The target was a lipocalin-like domain-containing protein from Rufibacter.

Target sequence: MLKKSYLLTILAAFVLVFTSCDKDKDKDGEVTPRIDVSQLEKNEWKVTGHIVTATGQEDYDAIEEDYGGDIFASFDGEGEYYLTTESNGSSEFDGSYDVKDEKITWDFPLSIMGQLKGEEESTYTIDKLDKNTFKIVSTATINKVKVTETITFSAE

Starting nanobody, numbered sequentially along the chain: QVQLVESGGGLVQAGGSLRLSCAASGFTVSSAAMAWYRQAPGKEREWVAAITRRRGRTRYADSVKGRFTISRDNAKNTVYLQMNSLKPEDTAVYYCNVLLPAGGFRLVEYWGQGTQVTVSA

Folding the sequences together gives this model.
């Protein structure tokens, strides 16, 4: 199967000393459409997509390859989020999140980008957030490979 | 290896009190949200109480609110359920529960063996 091989291929790509390249947002004060963060708090969200793309490789579907069942998320508006394995489930994993400048930074335990970088917290750009869909994206270059992780949540 | 071991159950008369303990190993209770469930004979398992890892916020099922208190002792790696004003309807096997990341990209529920609480009229 490709899931171990896929991750090993990305990690085993030619190891170079990265001299810098983590380009971040280069503009403060840029006008962007406001994301209504309060919509996060109003829904229980089901993970319905979790795709990694990498240059020269087939898409990796983490739900198909790695998830052992459904994952639901909720956000309290005060910097804590909760994951459950059943809709409105009472057994929760709780963690922290922060939303700023249309990005979410969180210690999401199912983050592929966090695992590839060896980081406990990962930052994603919020690509879509409305009453039905919450979609986040992270892109980075890892060992000269451009990797994009997209996570899609649907309102329950 | 994650393990949860409940204790402190027993027979008690209505109006009485018990304190249940859930001793954890293989993880630190201060770094995980913990919950109590119960299952009466012939009924489905139901959630009773929970405590979050970061802020220690507590939540309770309506049927036990005001009577039960969940807490934890990080030094003993143990979670408690203080049960006061017990009713015959509280008779059940009580289980401790944790949901943890395991094997990279999975969340896994872990359960204890349970401890019996019997409340006589």
């Amino acid at each position: 199967m490709l899931k171990k091989s896929y991750l090993l291929t990305i990690l085993a790509a030619f190891v170079l000393v990265f001299t810098s390249c983590d380009k971040d947002k280069d503009k403060d004060g840029e006008v962007t459409p406001r994301i209504d963060v309060s919509q996060l708090e109003k829904n229980e969200w089901k993970v319905t997509g979790h795709i990694v793309t990498a240059t020269g490789q087939e898409d990796y579907d983490a739900i198909e390859e790695d998830y052992g069942g459904d994952i639901f998320a909720s956000f309290d508006g005060e910097g804590e989020y909760y994951l459950t394995t059943e809709s409105n489930g009472s057994s929760e994993f709780d963690g922290s999140y922060d939303v700023k400048d249309e990005k979410i930074t969180w210690d999401f335990p199912l983050s592929i980008m966090g695992q590839l970088k060896g980081e406990e917290e990962s930052t994603y750009t919020i690509d879509k957030l409305d009453k039905n869909t919450f979609k986040i994206v992270s892109t980075a270059t890892i060992n000269k490979v451009k990797v994009t992780e997209t996570i899609t949540f649907s309102a329950e | 290896q994650v393990q949860l071991v409940e204790s402190g159950g027993g027979l008690v008369q209505a109006g009485g009190s018990l304190r249940l303990s859930c001793a954890a190993s293989g993880f630190t209770v201060s770094s995980a949200a913990m919950a109590w469930y119960r299952q009466a004979p012939g009924k489905e398992r139901e959630w009773v109480a929970a405590i979050t890892r970061r802020r220690g916020r507590t939540r309770y099922a309506d049927s036990v609110k005001g009577r039960f208190t969940i807490s934890r002792d990080n030094a003993k790696n143990t979670v408690y359920l203080q049960m006061n004003s017990l009713k015959p309807e509280d008779t059940a096997v009580y289980y401790c529960n944790v949901l943890l990341p395991a094997g990279g990209f999975r969340l896994v529920e872990y359960w204890g063996q349970g401890t019996q609480v019997t409340v006589s009229a």

Every structure and binding outcome here was computed, and nothing was measured in the lab.

For the first mutant, F105→M, binding was expected to be much stronger than the starting design's. In the binder's CDR3, phenylalanine had rested against target residues L7, D66, L110, I112 and Q115. Methionine kept D66, L110 and I112 and added Y67, while the neighboring binder residue R106 reached the target's G68. A flexible hydrophobic chain may have fitted this patch better than a rigid ring. This mutant became the current lead.

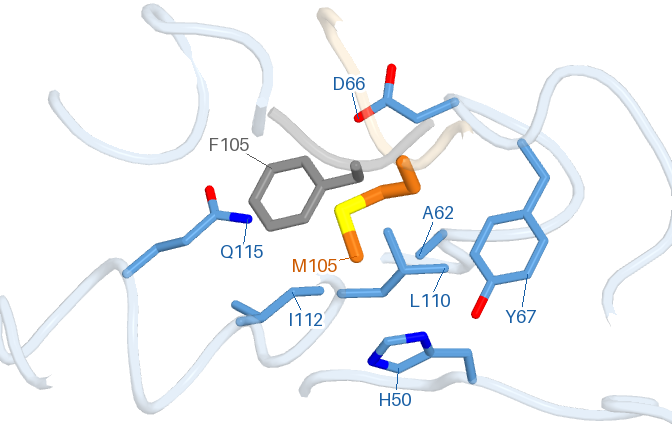
F105→M, with the old side chain in gray, the new one in orange and target residues including D66, Y67, L110 and I112 in blue. Each close-up shows one of several predicted models, with close polar atoms joined by dashes; only those that persist from model to model count as bonds in the text.

The next mutation was N97→G, and the prediction was greatly weakened binding relative to the current lead. This CDR3 asparagine had hydrogen-bonded to the target's S91. Glycine had no side chain to offer that bond, and the mutant could not be placed reliably on the target.

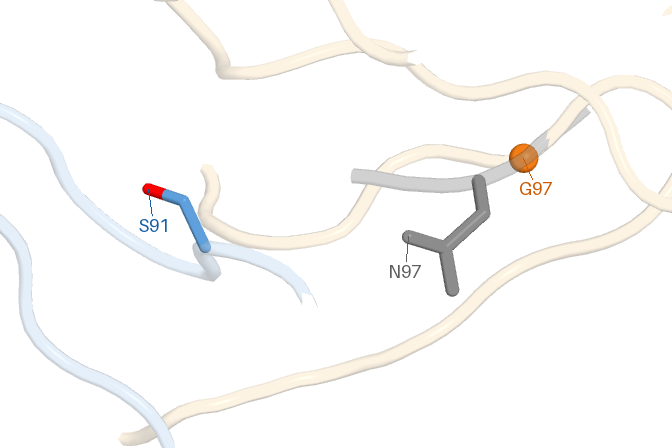
N97→G beside the target's S91.

The computed binding call for N97→V was a large loss. Valine was close to asparagine in size but lacked the polar group that had bonded to the target's S91, and again no trustworthy complex emerged. Together, the two substitutions suggested that the amide mattered, and N97 stayed.

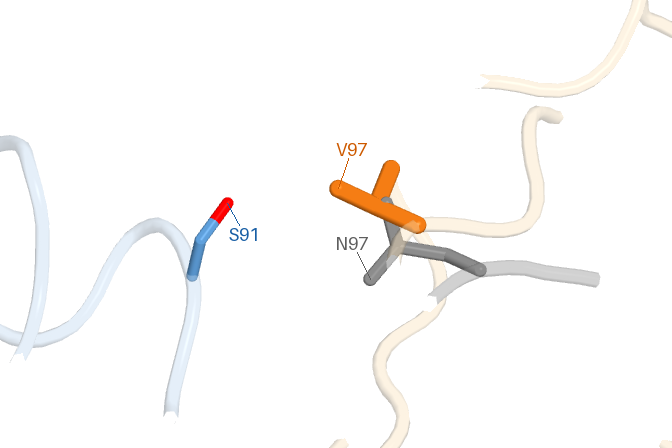
N97→V beside the target's S91.

R57→T + G104→L left the binder's predicted potency about the same. In CDR2, threonine gave up arginine's salt bridges to the target's D76 and E78. In CDR3, the backbone at 104 switched its hydrogen bond from the target's M1 to Q115. Either those bridges contributed little or the two changes offset each other. Neither was kept.

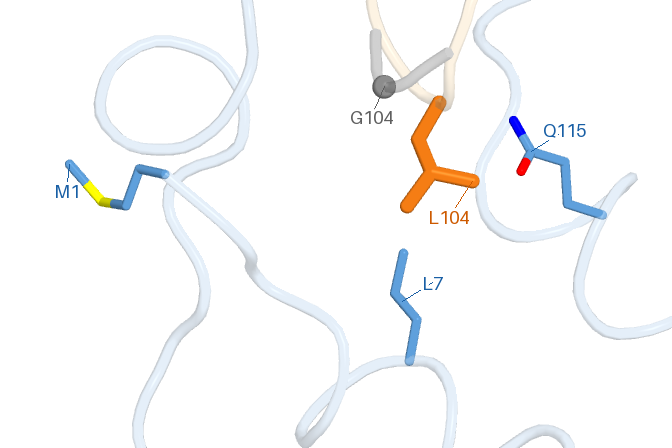
G104→L with target residues M1, L7 and Q115.

Under G104→W, modelled affinity held steady. In place of glycine's backbone bond to the target's M1, tryptophan hydrogen-bonded to D66 and lay against D66, I112 and Q115. The binder's M105 meanwhile lost touch with the target's Y67, which may have cancelled any benefit. The current lead was retained.

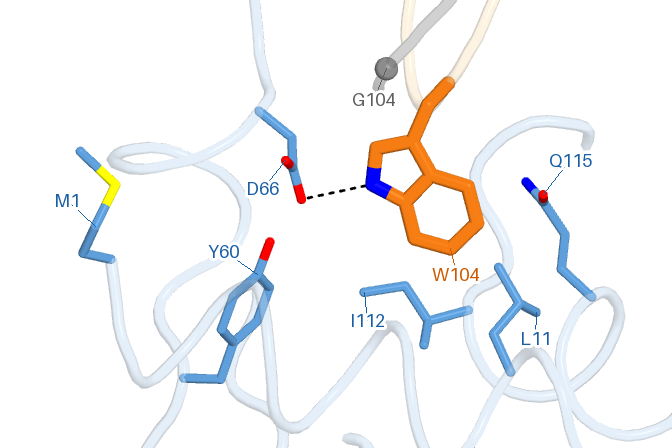
G104→W among target residues including D66, I112 and Q115.

For R57→L + M105→Y, binding was expected to be much weaker than the current lead's. Leucine lost the salt bridges to the target's D76 and E78 and only grazed Y82. Tyrosine picked up the target's L7 and Q115 but let go of Y67 and L110. Both the missing charge and the return of a ring were plausible causes, and this pairing could not separate them.

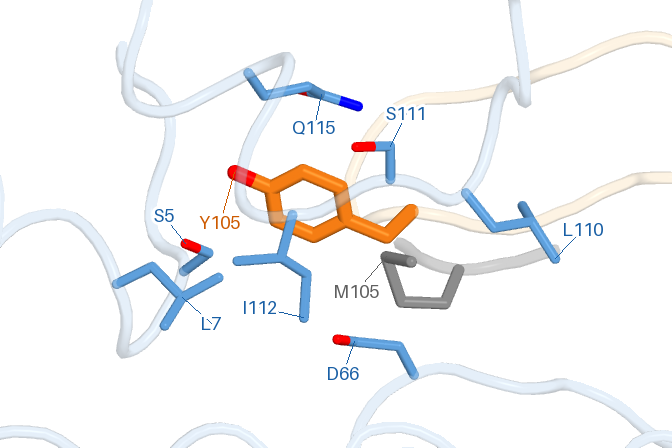
M105→Y with target residues including L7, D66, I112 and Q115.

With R55→G + L100→A, the prediction was essentially unchanged binding. The CDR2 arginine had formed a salt bridge with the target's E80 and a hydrogen bond to the backbone of E78, and glycine kept neither. In CDR3, alanine brushed the target's F93, where leucine had made no consistent contact. The contacts did not explain why the loss was tolerated, and the pair was set aside.

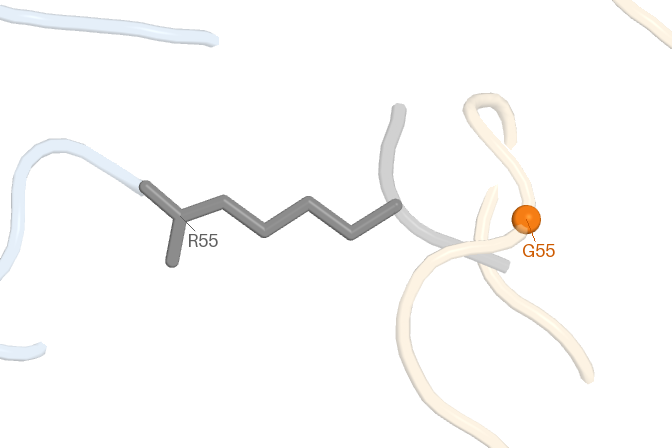
R55→G, with the old binder overlaid on the new pose and no target residue near enough to draw.

The computed binding call for R59→K + P101→W was a large loss. The CDR2 arginine had formed a salt bridge with the target's E92, and the CDR3 proline had sat against its F93 and P109. The mutant yielded no dependable complex. Tryptophan may have been too bulky or lysine too short, but neither could be blamed alone, and both were dropped.

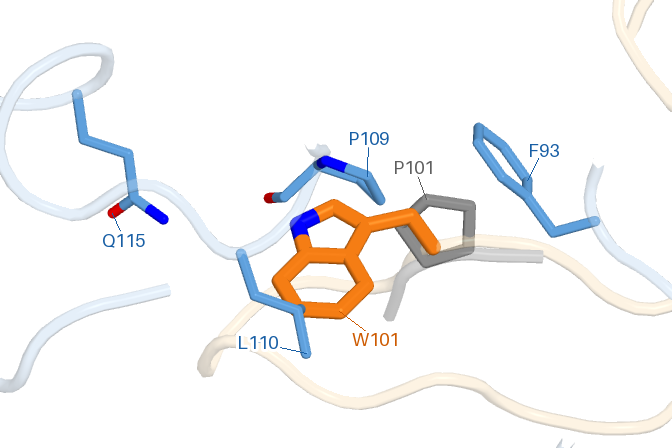
P101→W, overlaid on the earlier design's pose, with target residues F93, P109, L110 and Q115.

R54→K was predicted to make the binder more potent. Like arginine, this CDR2 lysine touched the target's G95 and used its backbone to hydrogen-bond to D94. It gave up contact with the target's S96 but formed a salt bridge with D107, so the shorter side chain may have placed its positive charge more usefully. R54→K joined F105→M in the current lead.

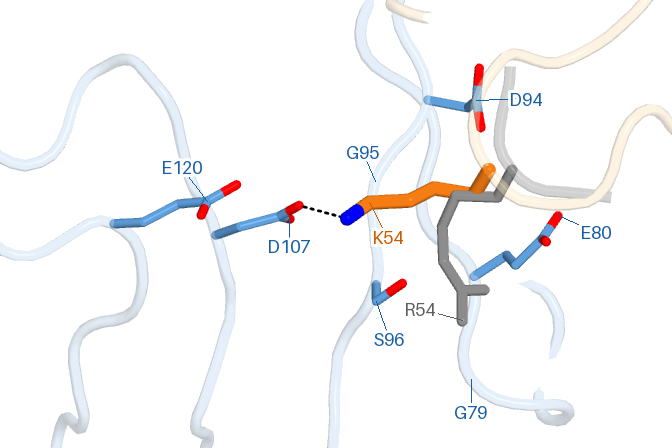
R54→K with target residues including D94, G95, S96 and D107.

Under T52→R + R57→K, modelled affinity went up. In CDR2, threonine had leaned on the target's D94, whereas arginine lay against Y82 and formed a salt bridge with E92. At binder position 57, an arginine that by now only skimmed the target's D76 and E80 gave way to a lysine paired with E78. Better charge matching with this acidic surface probably helped, and both mutations entered the current lead.

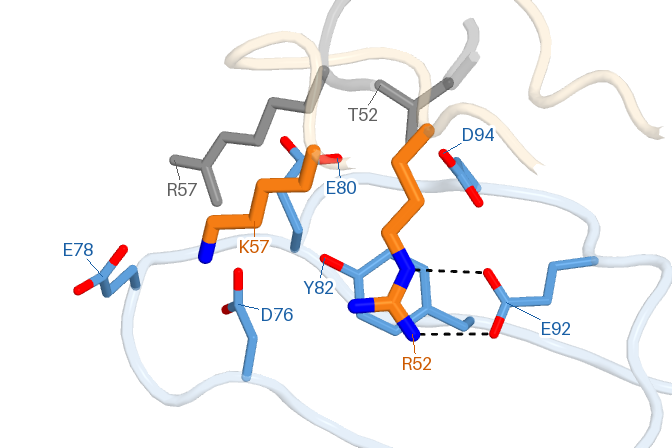
T52→R + R57→K with target residues D76, E78, E80, Y82, E92 and D94.

For K57→T + G104→H, binding was expected to be on par with the current lead's. Threonine lost the salt bridge to the target's E78. Where glycine had offered a backbone bond to the target's Q115, histidine hydrogen-bonded to both D66 and Q115 and touched L7. The gains and losses may have balanced, and neither mutation was kept.

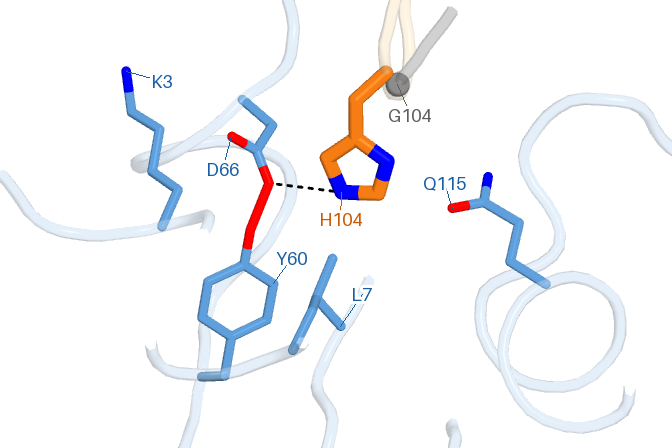
G104→H with target residues including L7, D66 and Q115.

With P101→R, the prediction was weakened binding. Arginine kept proline's contact with the target's P109 but lost F93, and the binder's G104 lost its backbone bond to the target's Q115. Proline's compact ring may have both fitted this spot and held CDR3 in shape, and it stayed.

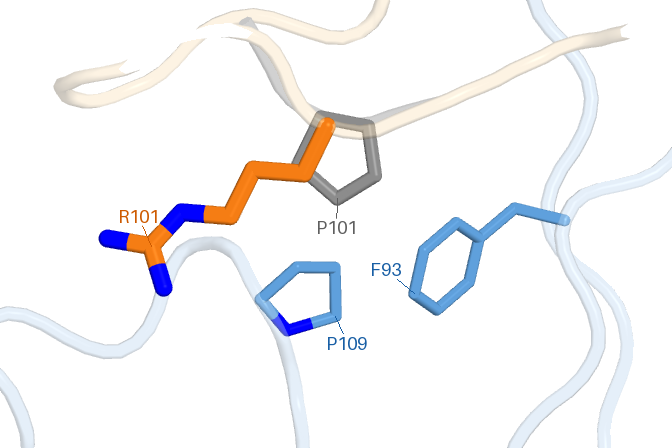
P101→R beside the target's F93 and P109.

The computed binding call for R52→S was a large loss. Serine made only glancing contact with the target's D94, giving up both the packing against Y82 and the salt bridge to E92. This single change suggested that the long, charged side chain was important to the current lead, which kept R52.

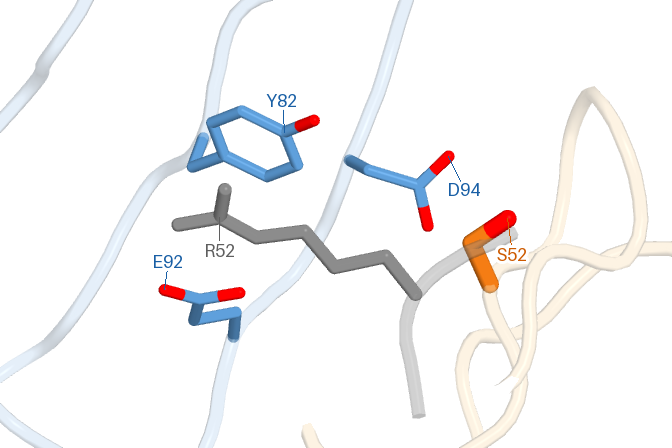
R52→S with target residues Y82, E92 and D94.

L99→F was predicted to render the binder far less potent. The CDR3 leucine had nestled against the target's T85, S91 and E92, and phenylalanine kept these while adding T84 and F93. Elsewhere, though, the binder's A33 lost the target's E92, and its R53 lost the target's E80 and G95. The larger ring may have nudged the interface out of place, although those same contacts had vanished harmlessly in an earlier mutant. L99 remained.

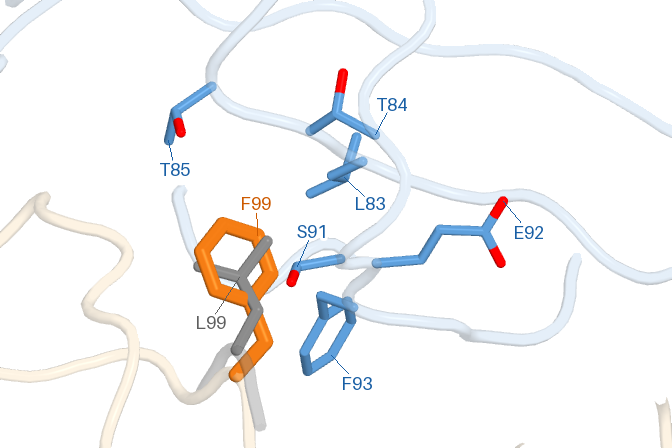
L99→F among target residues including T84, T85, S91, E92 and F93.

Under R52→K, modelled affinity went down. Lysine preserved the contact with the target's Y82 and the salt bridge to E92, perhaps explaining why it cost less than serine had. Arginine's broad, flat guanidinium group may have engaged that pair better than a lone amine could. The current lead was unchanged.

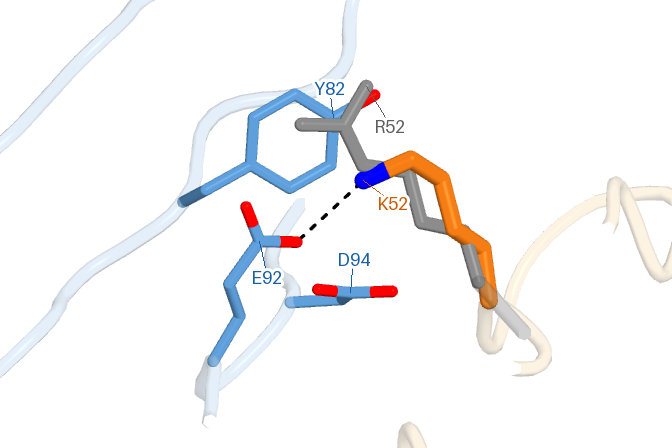
R52→K with target residues Y82, E92 and D94.

For R55→S + P101→I, binding was expected to be weaker than the current lead's. Serine surrendered salt bridges to the target's D76 and E78 and merely brushed E80 and D94. Isoleucine kept proline's contacts with the target's F93 and P109 and added L110. The cost could have come from lost charge, a looser loop or both, and the pair was discarded.

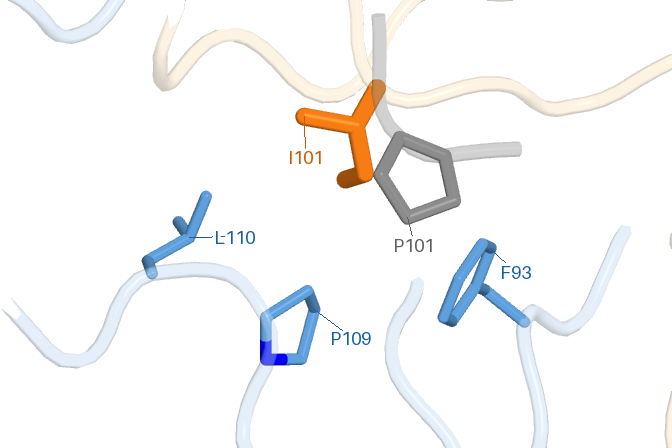
P101→I with target residues F93, P109 and L110.

The best design overall carried T52→R + R54→K + R57→K + F105→M and was predicted to bind much more strongly than the starting nanobody.

Final sequence: QVQLVESGGGLVQAGGSLRLSCAASGFTVSSAAMAWYRQAPGKEREWVAAIRRKRGKTRYADSVKGRFTISRDNAKNTVYLQMNSLKPEDTAVYYCNVLLPAGGMRLVEYWGQGTQVTVSA

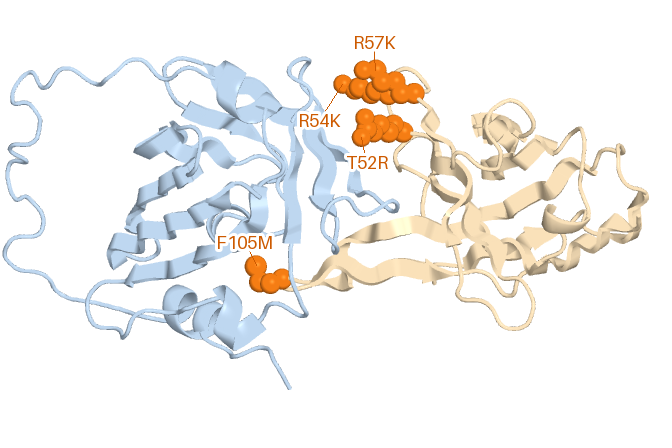
The final complex, with the target in pale blue, the binder in pale orange and the side chains that differ from the start as orange spheres.

The predictions favored a positively charged CDR2 facing the target's acidic D76, E78, E80 and E92. Binder position 52 did best with arginine and 54 with lysine, while R53, R55, K57 and R59 supplied further salt bridges. The charges at 55 and 57 looked more negotiable, since each was removed without a net cost in some paired mutants.

In CDR3, the predictions favored fit over bulk: methionine at 105 against the target's Y67, L110 and I112, leucine at 99 against T85, S91 and E92, and proline at 101 against F93 and P109. They also favored asparagine at 97, which joined the binder's Y37 and E109 in hydrogen-bonding to the target's S91. Larger residues at 104 brought no clear benefit. The changes to avoid were aromatic rings at 99 or 105, removal of the amide at 97, and replacement of R52 or P101.